Student: The target is the anti-sigma-factor antagonist from Micrococcales: MTISDLAHGGITHTRNGGGVVIRIWGEVDAALRDDASAAMAAVLADPGPVVIDARDVTFIDSTGLAFILQLHKHGSEESREVVLRDPAPRLTELLELAAVGDLVRVERTPVPPTEQTSQSLSSR

The starting minibinder is: PSPRELIEFVANLIEPVLNEPGISEESRRRAESLRRELEKVVRKYRGGEDDAVITRETLRVFRGIVQVILN

The predicted pose of the binder on its target:
């Protein structure tokens, strides 16, 4: 049993056609430190754009915020595109409170009409 | 978030910065100064200061430490 088995959220990464997609969901806190480190290592190893998919995040603490900021700092320093995809209102509010709108680029994906209906019925 | 929750959030953001290996002297001084500012806010909070004042002062520290992280 790992620390991530006890967590109520997750961080995973995939390499996708010359970039890295980092999916974060649930409660993003210090329990996910090892997974966050693995995602950062993947970003450092692979050039290309970075997407932080945050659509399913329900809570984020200071550890989670620091992870997001470190990714965006890296992108700025290396002239890499880093975007935060679909943050929930709570994460958006936190970023506004942090006054980092010039650094943290947000991307919104549209929800197709058929997918909207399916997602509403299947999501918990 | 409540003023107490915001203070705790910011405190937990500052401590790892102070413990970062290889932190620059400038960043250490800035983070230490921000921790002292937050300690003053905690004393005001415990002394019954208005929640709006506590929130505003805590957010100023928050934005400061975020800039240290981004530097």
């Amino acid at each position: 049993m790992t620390i991530s088995d006890l967590a109520h959220g997750g961080i995973t990464h995939t390499r996708n056609g010359g970039g890295v997609v980092i999916r974060i969901w649930g409660e993003v806190d210090a329990a996910l430190r090892d997974d966050a480190s693995a995602a950062m290592a993947a970003v450092l190893a692979d050039p290309g754009p970075v997407v932080i998919d945050a659509r399913d995040v329900t809570f984020i603490d200071s550890t989670g915020l620091a992870f997001i900021l470190q990714l965006h700092k890296h992108g700025s320093e290396e002239s890499r595109e880093v975007v935060l995809r679909d943050p929930a209102p709570r994460l958006t509010e936190l970023l506004e409170l942090a006054a980092v709108g010039d650094l943290v680029r947000v991307e919104r994906t549209p929800v197709p009409p058929t997918e909207q209906t399916s997602q509403s019925l299947s999501s918990r | 978030p409540s003023p107490r929750e915001l203070i705790e959030f910011v405190a937990n953001l500052i401590e790892p910065v102070l413990n970062e290996p290889g932190i620059s002297e400038e960043s250490r001084r800035r983070a230490e100064s921000l921790r002292r500012e937050l300690e003053k806010v905690v004393r005001k909070y415990r002394g019954g200061e208005d929640d709006a004042v506590i929130t505003r002062e805590t957010l100023r520290v928050f934005r400061g430490i975020v800039q240290v992280i981004l530097n």

All structures and binding effects here are model predictions, so experiments might show something different.

Assume L70F is introduced on the binder's third helix, where Leu70 rests against target Leu69 and Leu103. Is binding predicted to drop?

Tutor: Yes, it's predicted to drop. Phe70 keeps target Leu103 but trades Leu69 for His72 and Lys73. The ring may be too bulky for the leucine's spot, ending up beside more polar neighbours. The starting design remains the parent, the design we build on.

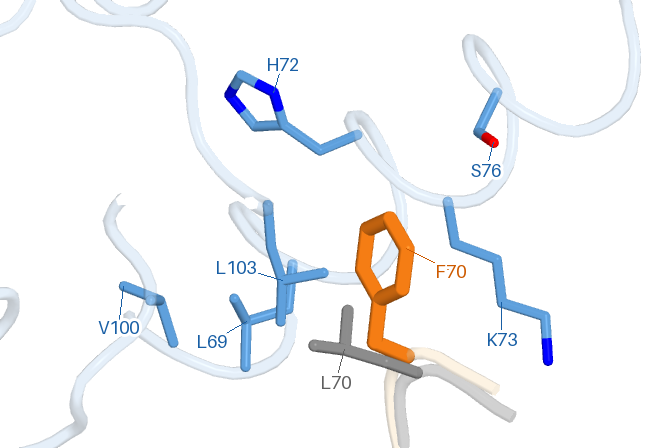
L70F with the old side chain gray, the new one orange and target residues blue, including Leu69, His72, Lys73 and Leu103. Dashes in these pictures mark polar contacts in a single prediction; the discussion ignores those that don't recur across predictions.

Student: In the binder's first helix, Phe9 touches target Asp61, Ser62, Leu65 and Leu94, and Leu13 touches Ser62. In its third, Phe62 meets target Leu65, Leu94, Leu97 and Ala98. Is F9W/L13F/F62Y predicted to bind more strongly or more weakly?

Tutor: Much more weakly. Trp9 keeps the same partners, Phe13 adds target Leu65 and Ala66, and Tyr62 hydrogen-bonds to the target's Leu94 backbone. But Tyr62 stops packing against Leu65 and Leu94, and binder Leu70 loses its contacts. Three enlargements together may crowd the interface.

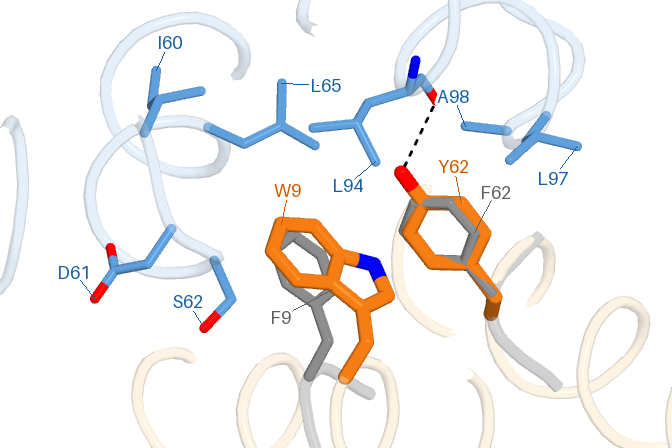
F9W and F62Y beside target Asp61, Ser62, Leu65, Leu94, Leu97 and Ala98.

Student: Does F9E/F62L/V66F improve predicted affinity? It changes both those phenylalanines, plus binder Val66, which sits against target Leu69 and Ala98.

Tutor: No, predicted affinity falls sharply, and the binder shifts. Glu9 leaves its patch for a salt bridge with target Arg90, Leu62 holds only Leu97 and Ala98, and Phe66 reaches Leu65, Leu69, Leu95, Ala98 and Val100. The salt bridge probably can't repay the lost ring packing, though the edits can't be separated.

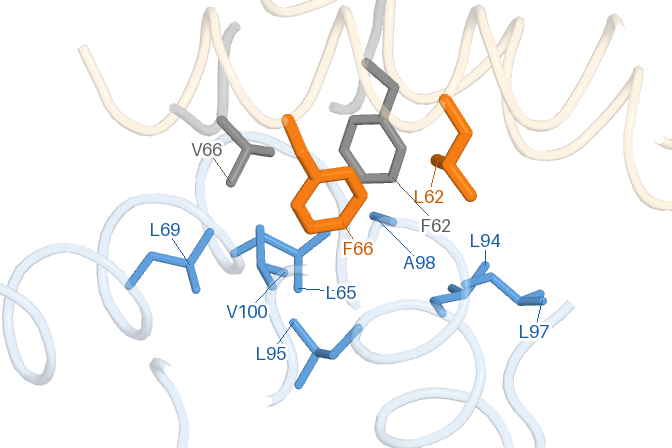
V66F and F62L among target Leu65, Leu69, Leu94, Leu97, Ala98 and Val100.

Student: Binder Leu13 leans on target Ser62 alone. Label L13K as a predicted gain, loss or neutral.

Tutor: A large loss, with no reliable bound arrangement emerging. Lysine probably brings a charge into a spot too enclosed for it to stay hydrated.

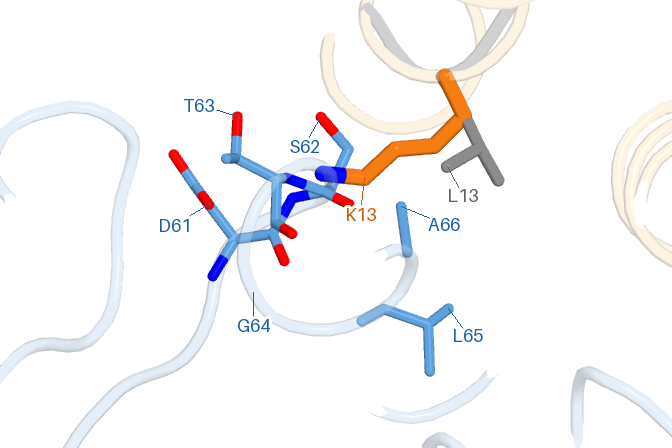
L13K overlaid on the parent's pose, near target Asp61, Ser62, Leu65 and Ala66.

Student: F9Y/R63Y/I69K changes Phe9 and two third-helix residues. Binder Arg63 hydrogen-bonds to the target's Leu97 backbone and lies against Leu97, Ala98 and Ala99. Binder Ile69 grazes target Leu69 and Lys73. Harmful or helpful?

Tutor: Very harmful, by prediction, and the binder has no dependable placement. Tyrosine may not reproduce arginine's backbone bond, and Lys69 could repel target Lys73, but neither is tested alone.

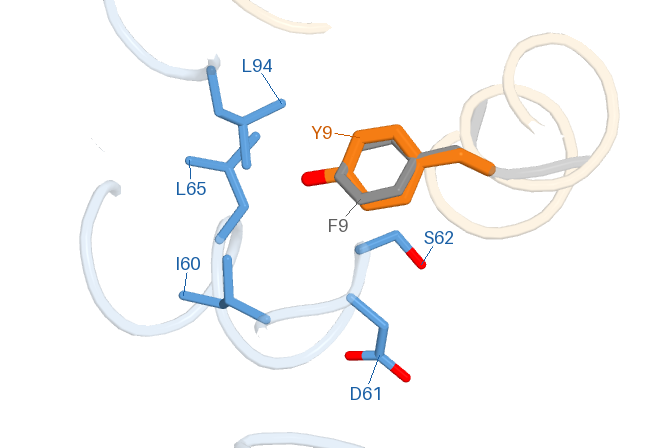
F9Y overlaid on the parent's pose, beside target Ile60, Asp61, Ser62, Leu65 and Leu94.

Student: Assume D51E is introduced in the third helix, where binder Asp51 has no lasting target contact. Is binding predicted to drop?

Tutor: No, it's predicted to stay about level. Glu51 also stays clear of the target and keeps the same charge. The parent is unchanged.

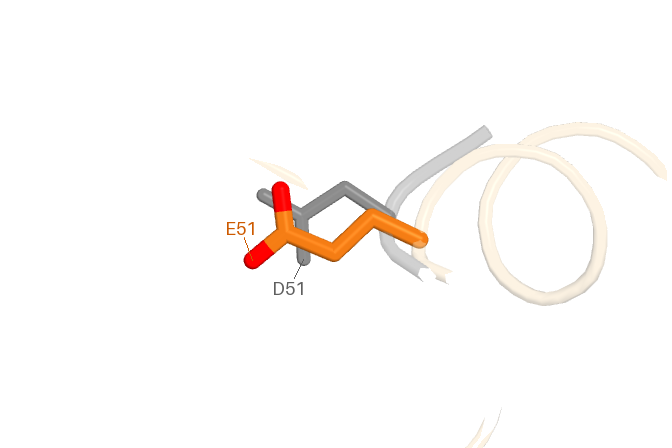
D51E, with no target residue close enough to be drawn.

Student: Binder Asn12, in the first helix, only brushes target Ser62. Pick the word for N12F's predicted binding: stronger or weaker?

Tutor: Stronger, and this mutant becomes the parent. Phe12 still only brushes Ser62, and binder Leu70 loses target Leu103, so the contacts don't explain the gain.

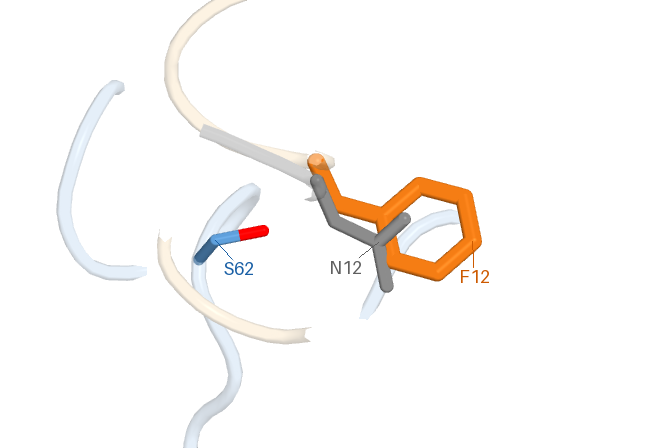
N12F next to target Ser62.

Student: In this parent, binder Ile69 nestles against target Leu69. Does I69D improve predicted affinity?

Tutor: No, predicted affinity drops steeply, and no convincing complex forms. Aspartate likely fails because it presents a charge to a greasy leucine, and it is also a poor helix former.

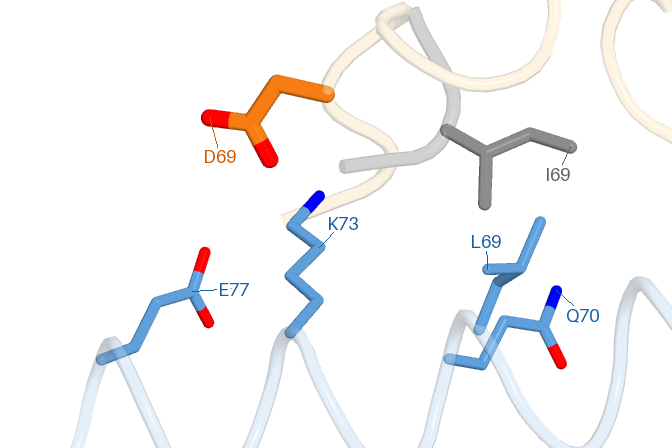
I69D overlaid on the parent's pose, near target Leu69, Gln70, Lys73 and Glu77.

Student: Binder Phe62 still lies among target Leu65, Leu94, Leu97 and Ala98. Is F62W a predicted gain, loss or neutral?

Tutor: A large loss, leaving the binding mode uncertain. Tryptophan is hydrophobic too, so the likely trouble is size, with its double ring overfilling the space.

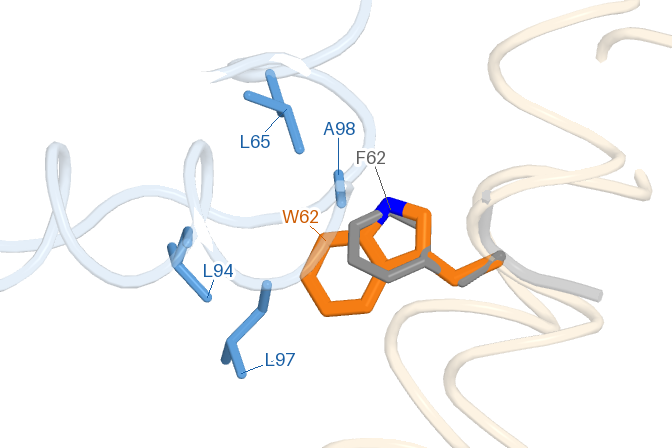
F62W with target Leu65, Leu94, Leu97 and Ala98.

Student: Binder Phe9 has its original partners, Leu13 now touches target Ser62 and Ala66, and Leu70 touches target Leu69. Is F9Q/L13F/L70R harmful or helpful?

Tutor: Very harmful, the predictions say. The binder moves, and Phe13 takes over Phe9's former partners, adding a backbone hydrogen bond with target Ser62. Gln9 merely skims target Arg90, and Arg70 lies against Leu103. Binder Glu20 gains a salt bridge to target Arg33 and binder Ile69 meets Ala66, but Phe62 loses target Leu65 and Val66 loses target Leu69. The new contacts seem a poor exchange for that hydrophobic packing.

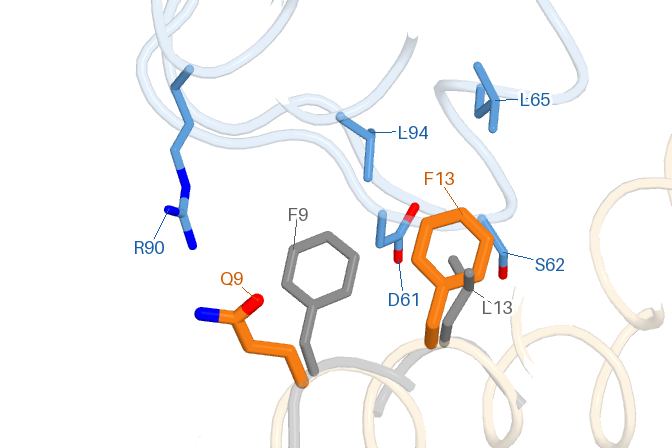
L13F and F9Q with the old binder overlaid on the new pose, near target Asp61, Ser62, Leu65, Arg90 and Leu94.

Student: Assume F12N/A52E/F62L is introduced. Binder Phe12 grazes target Ser62, Ala52 in the third helix has no persistent contact, and Phe62 touches target Leu65, Leu94, Leu97 and Ala98. Is binding predicted to drop?

Tutor: No, it's predicted to rise, so this is the new parent, with Asn12 restored. Asn12 grazes Ser62, Glu52 has no stable partner, Leu62 keeps only target Leu97 and Ala98, and binder Val66 loses Ala98. These contacts don't account for the gain. Leucine may fit more easily, or glutamate may suit the exposed helix, but no single edit can take the credit.

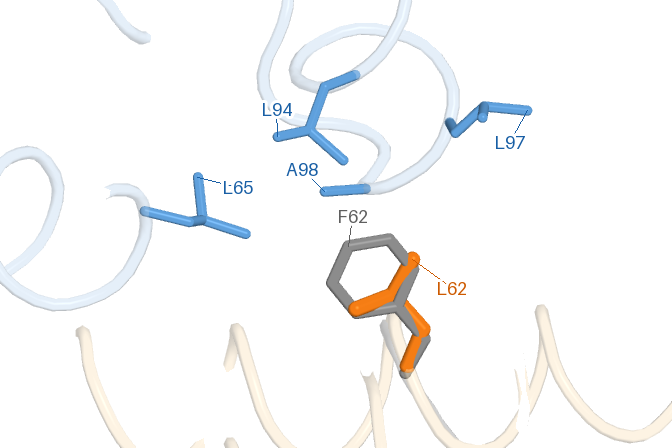
F62L beside target Leu65, Leu94, Leu97 and Ala98.

Student: Binder Leu13 touches target Ser62 and Ala66, third-helix Leu59 touches Leu97, and Asn71, at the binder's tail, skims Lys73 and Glu77. Is predicted binding for L13F/L59Y/N71D stronger or weaker?

Tutor: Far weaker. Phe13 adds target Leu65, Tyr59 keeps Leu97, and Asp71 only skims Lys73. Meanwhile binder Phe9 loses Leu65, Arg63 loses its hydrogen bond, and Ile69 loses target Leu69. The larger rings may be pushing their neighbours out of place.

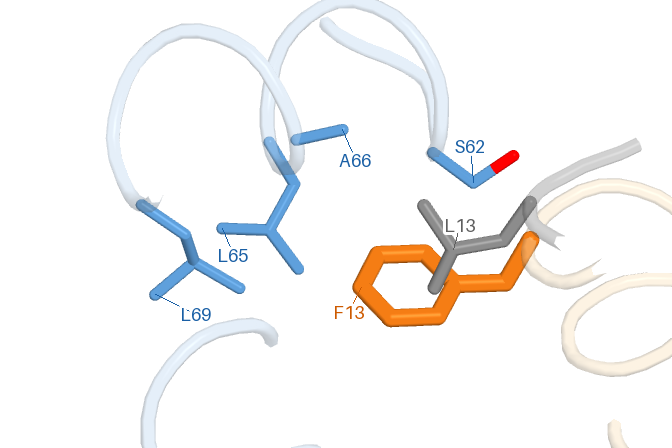
L13F against target Ser62, Leu65, Ala66 and Leu69.

Student: Binder Arg63 bonds to the target's Leu97 backbone and touches Ala98 and Ala99, Val66 touches target Leu69, and Asn71 remains at the fringe. Does R63Y/V66F/N71Y improve predicted affinity?

Tutor: No, it's predicted to fall heavily, without a trustworthy docked structure. Losing arginine's bond and forcing a ring into valine's space are both plausible causes.

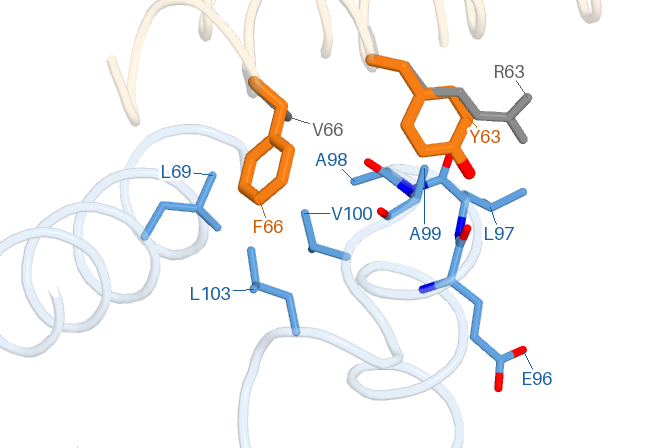
V66F and R63Y overlaid on the parent's pose, near target Leu69, Leu97, Ala98, Ala99 and Val100.

Student: Binder Phe9 covers target Asp61, Ser62, Leu65 and Leu94, Leu62 meets Leu97 and Ala98, and Ile69 meets target Leu69. Label F9V/L62F/I69Q: predicted gain, loss or neutral?

Tutor: A large loss, with no clear placement on the target. Phe62 served in earlier parents, so suspicion falls more on the small Val9 and the polar Gln69.

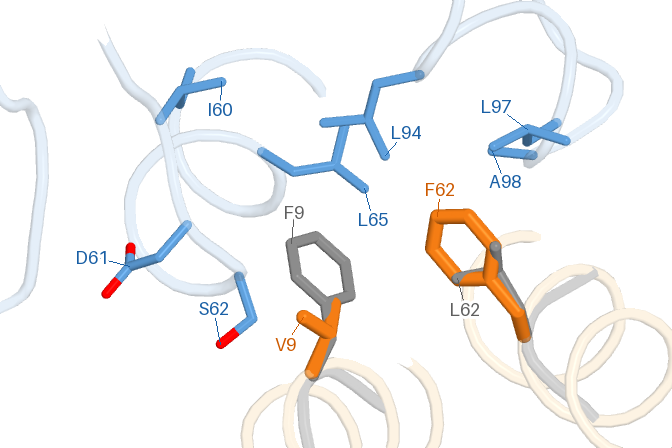
F9V and L62F overlaid on the parent's pose, by target Asp61, Ser62, Leu65, Leu94, Leu97 and Ala98.

Student: Binder Leu70 rests on target Leu69. Is L70Y harmful or helpful?

Tutor: Very harmful, according to the prediction. Yet Tyr70 keeps target Leu69, adds His72 and Lys73, and hydrogen-bonds to His72. The contacts alone don't explain it, but phenylalanine also lost here, suggesting that a ring fits this edge poorly.

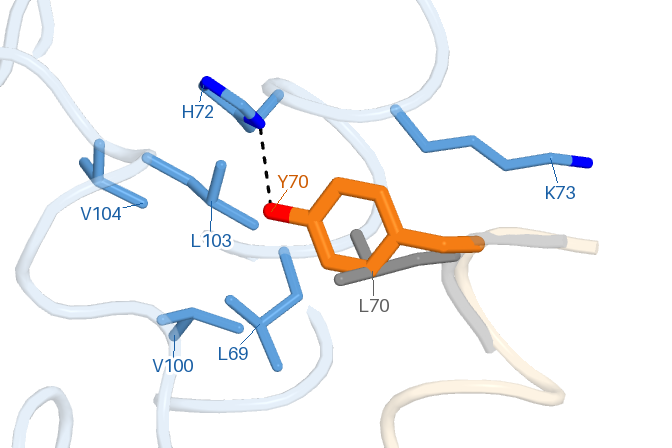
L70Y near target Leu69, His72, Lys73 and Leu103.

Student: Assume N71L is introduced, where binder Asn71 lightly touches target Lys73 and Glu77. Is binding predicted to drop?

Tutor: Yes, it's predicted to drop. Leu71 makes the same glancing contacts. A polar residue may simply suit an exposed end beside two charges better.

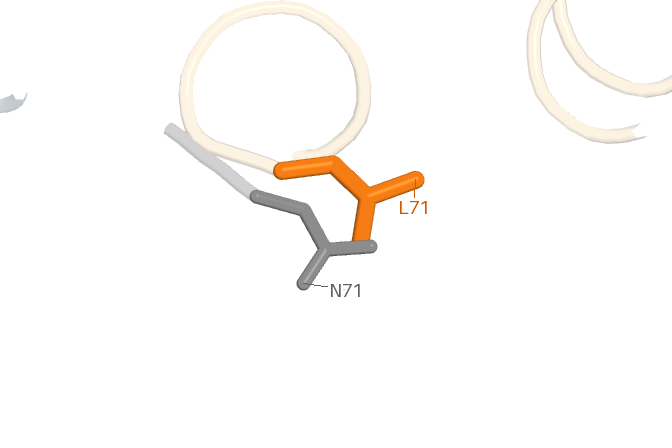
N71L, with no target residue near enough to be drawn.

Student: Binder Leu62 touches target Leu97 and Ala98, Arg63 holds the Leu97 backbone, and Val66 touches target Leu69. Is L62M/R63Y/V66L predicted stronger or weaker?

Tutor: Much weaker, and how it would dock is unclear. Every mutant with Tyr63 has fared badly, which hints that arginine matters, though other edits always accompany it.

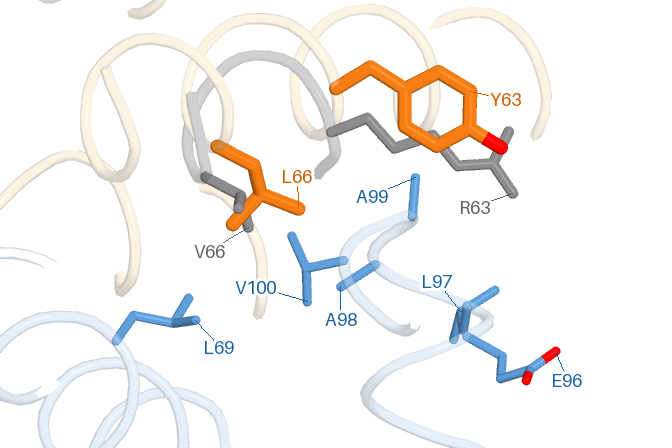
R63Y and V66L near target Leu69, Leu97, Ala98, Ala99 and Val100.

Student: Binder Asn12 brushes target Ser62, Leu13 touches Ser62 and Ala66, and Val66 touches target Leu69. Does N12I/L13V/V66L improve predicted affinity?

Tutor: No, predicted affinity drops greatly, and no credible complex appears. Isoleucine and valine branch near the backbone and may weaken the first helix, while Leu66 may be too long for its spot.

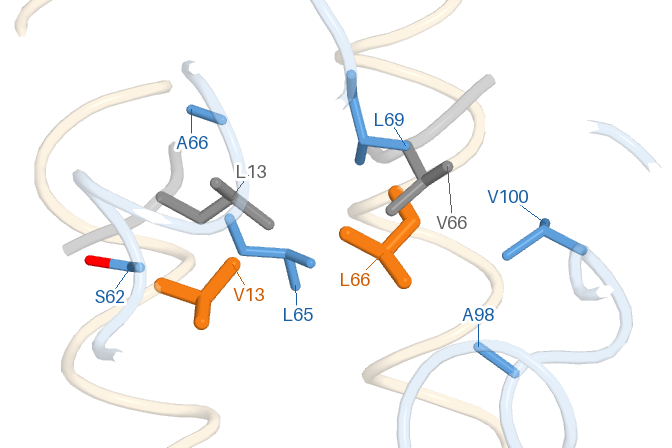
L13V and V66L overlaid on the parent's pose, near target Ser62, Leu65, Ala66, Leu69 and Ala98.

Student: Which design is best overall?

Tutor: The parent that came from F12N/A52E/F62L, which differs from the start only by A52E/F62L. It is predicted to bind far better than the start, with a confidently modelled interface: PSPRELIEFVANLIEPVLNEPGISEESRRRAESLRRELEKVVRKYRGGEDDEVITRETLRVLRGIVQVILN

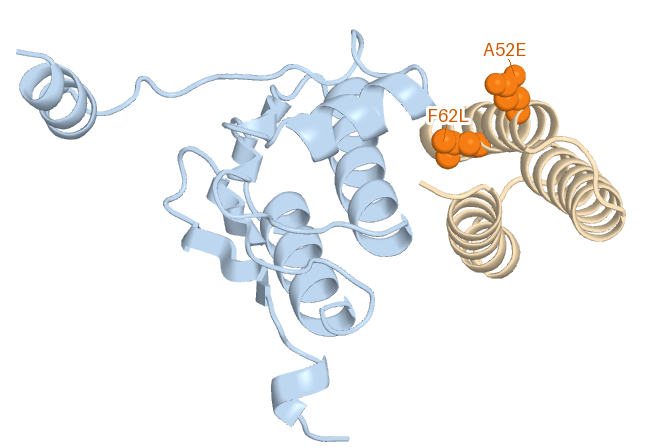
The final complex, with the target pale blue, the binder pale orange and side chains that differ from the start as orange spheres.

Student: What does this target want from a binder?

Tutor: The predictions favor moderately sized hydrophobic side chains against its leucine-rich helices. On the binder's first helix, that means Phe9 over target Asp61, Ser62, Leu65 and Leu94, and Leu13 against Ser62 and Ala66. On the third, it means Leu59 and Leu62 against target Leu97, with Val66, Ile69 and Leu70 around target Leu69. Binder Arg63 adds a hydrogen bond to the Leu97 backbone.

Single edits argue against lysine at binder position 13, aspartate at 69, tryptophan at 62, aromatic rings at 70 and leucine at 71. Replacing Phe9, Arg63 or Val66 also looks unfavorable, though that evidence comes only from combined edits. The predictions favor preserving this close fit over adding bulk, even when a larger side chain offers extra contacts or a new hydrogen bond.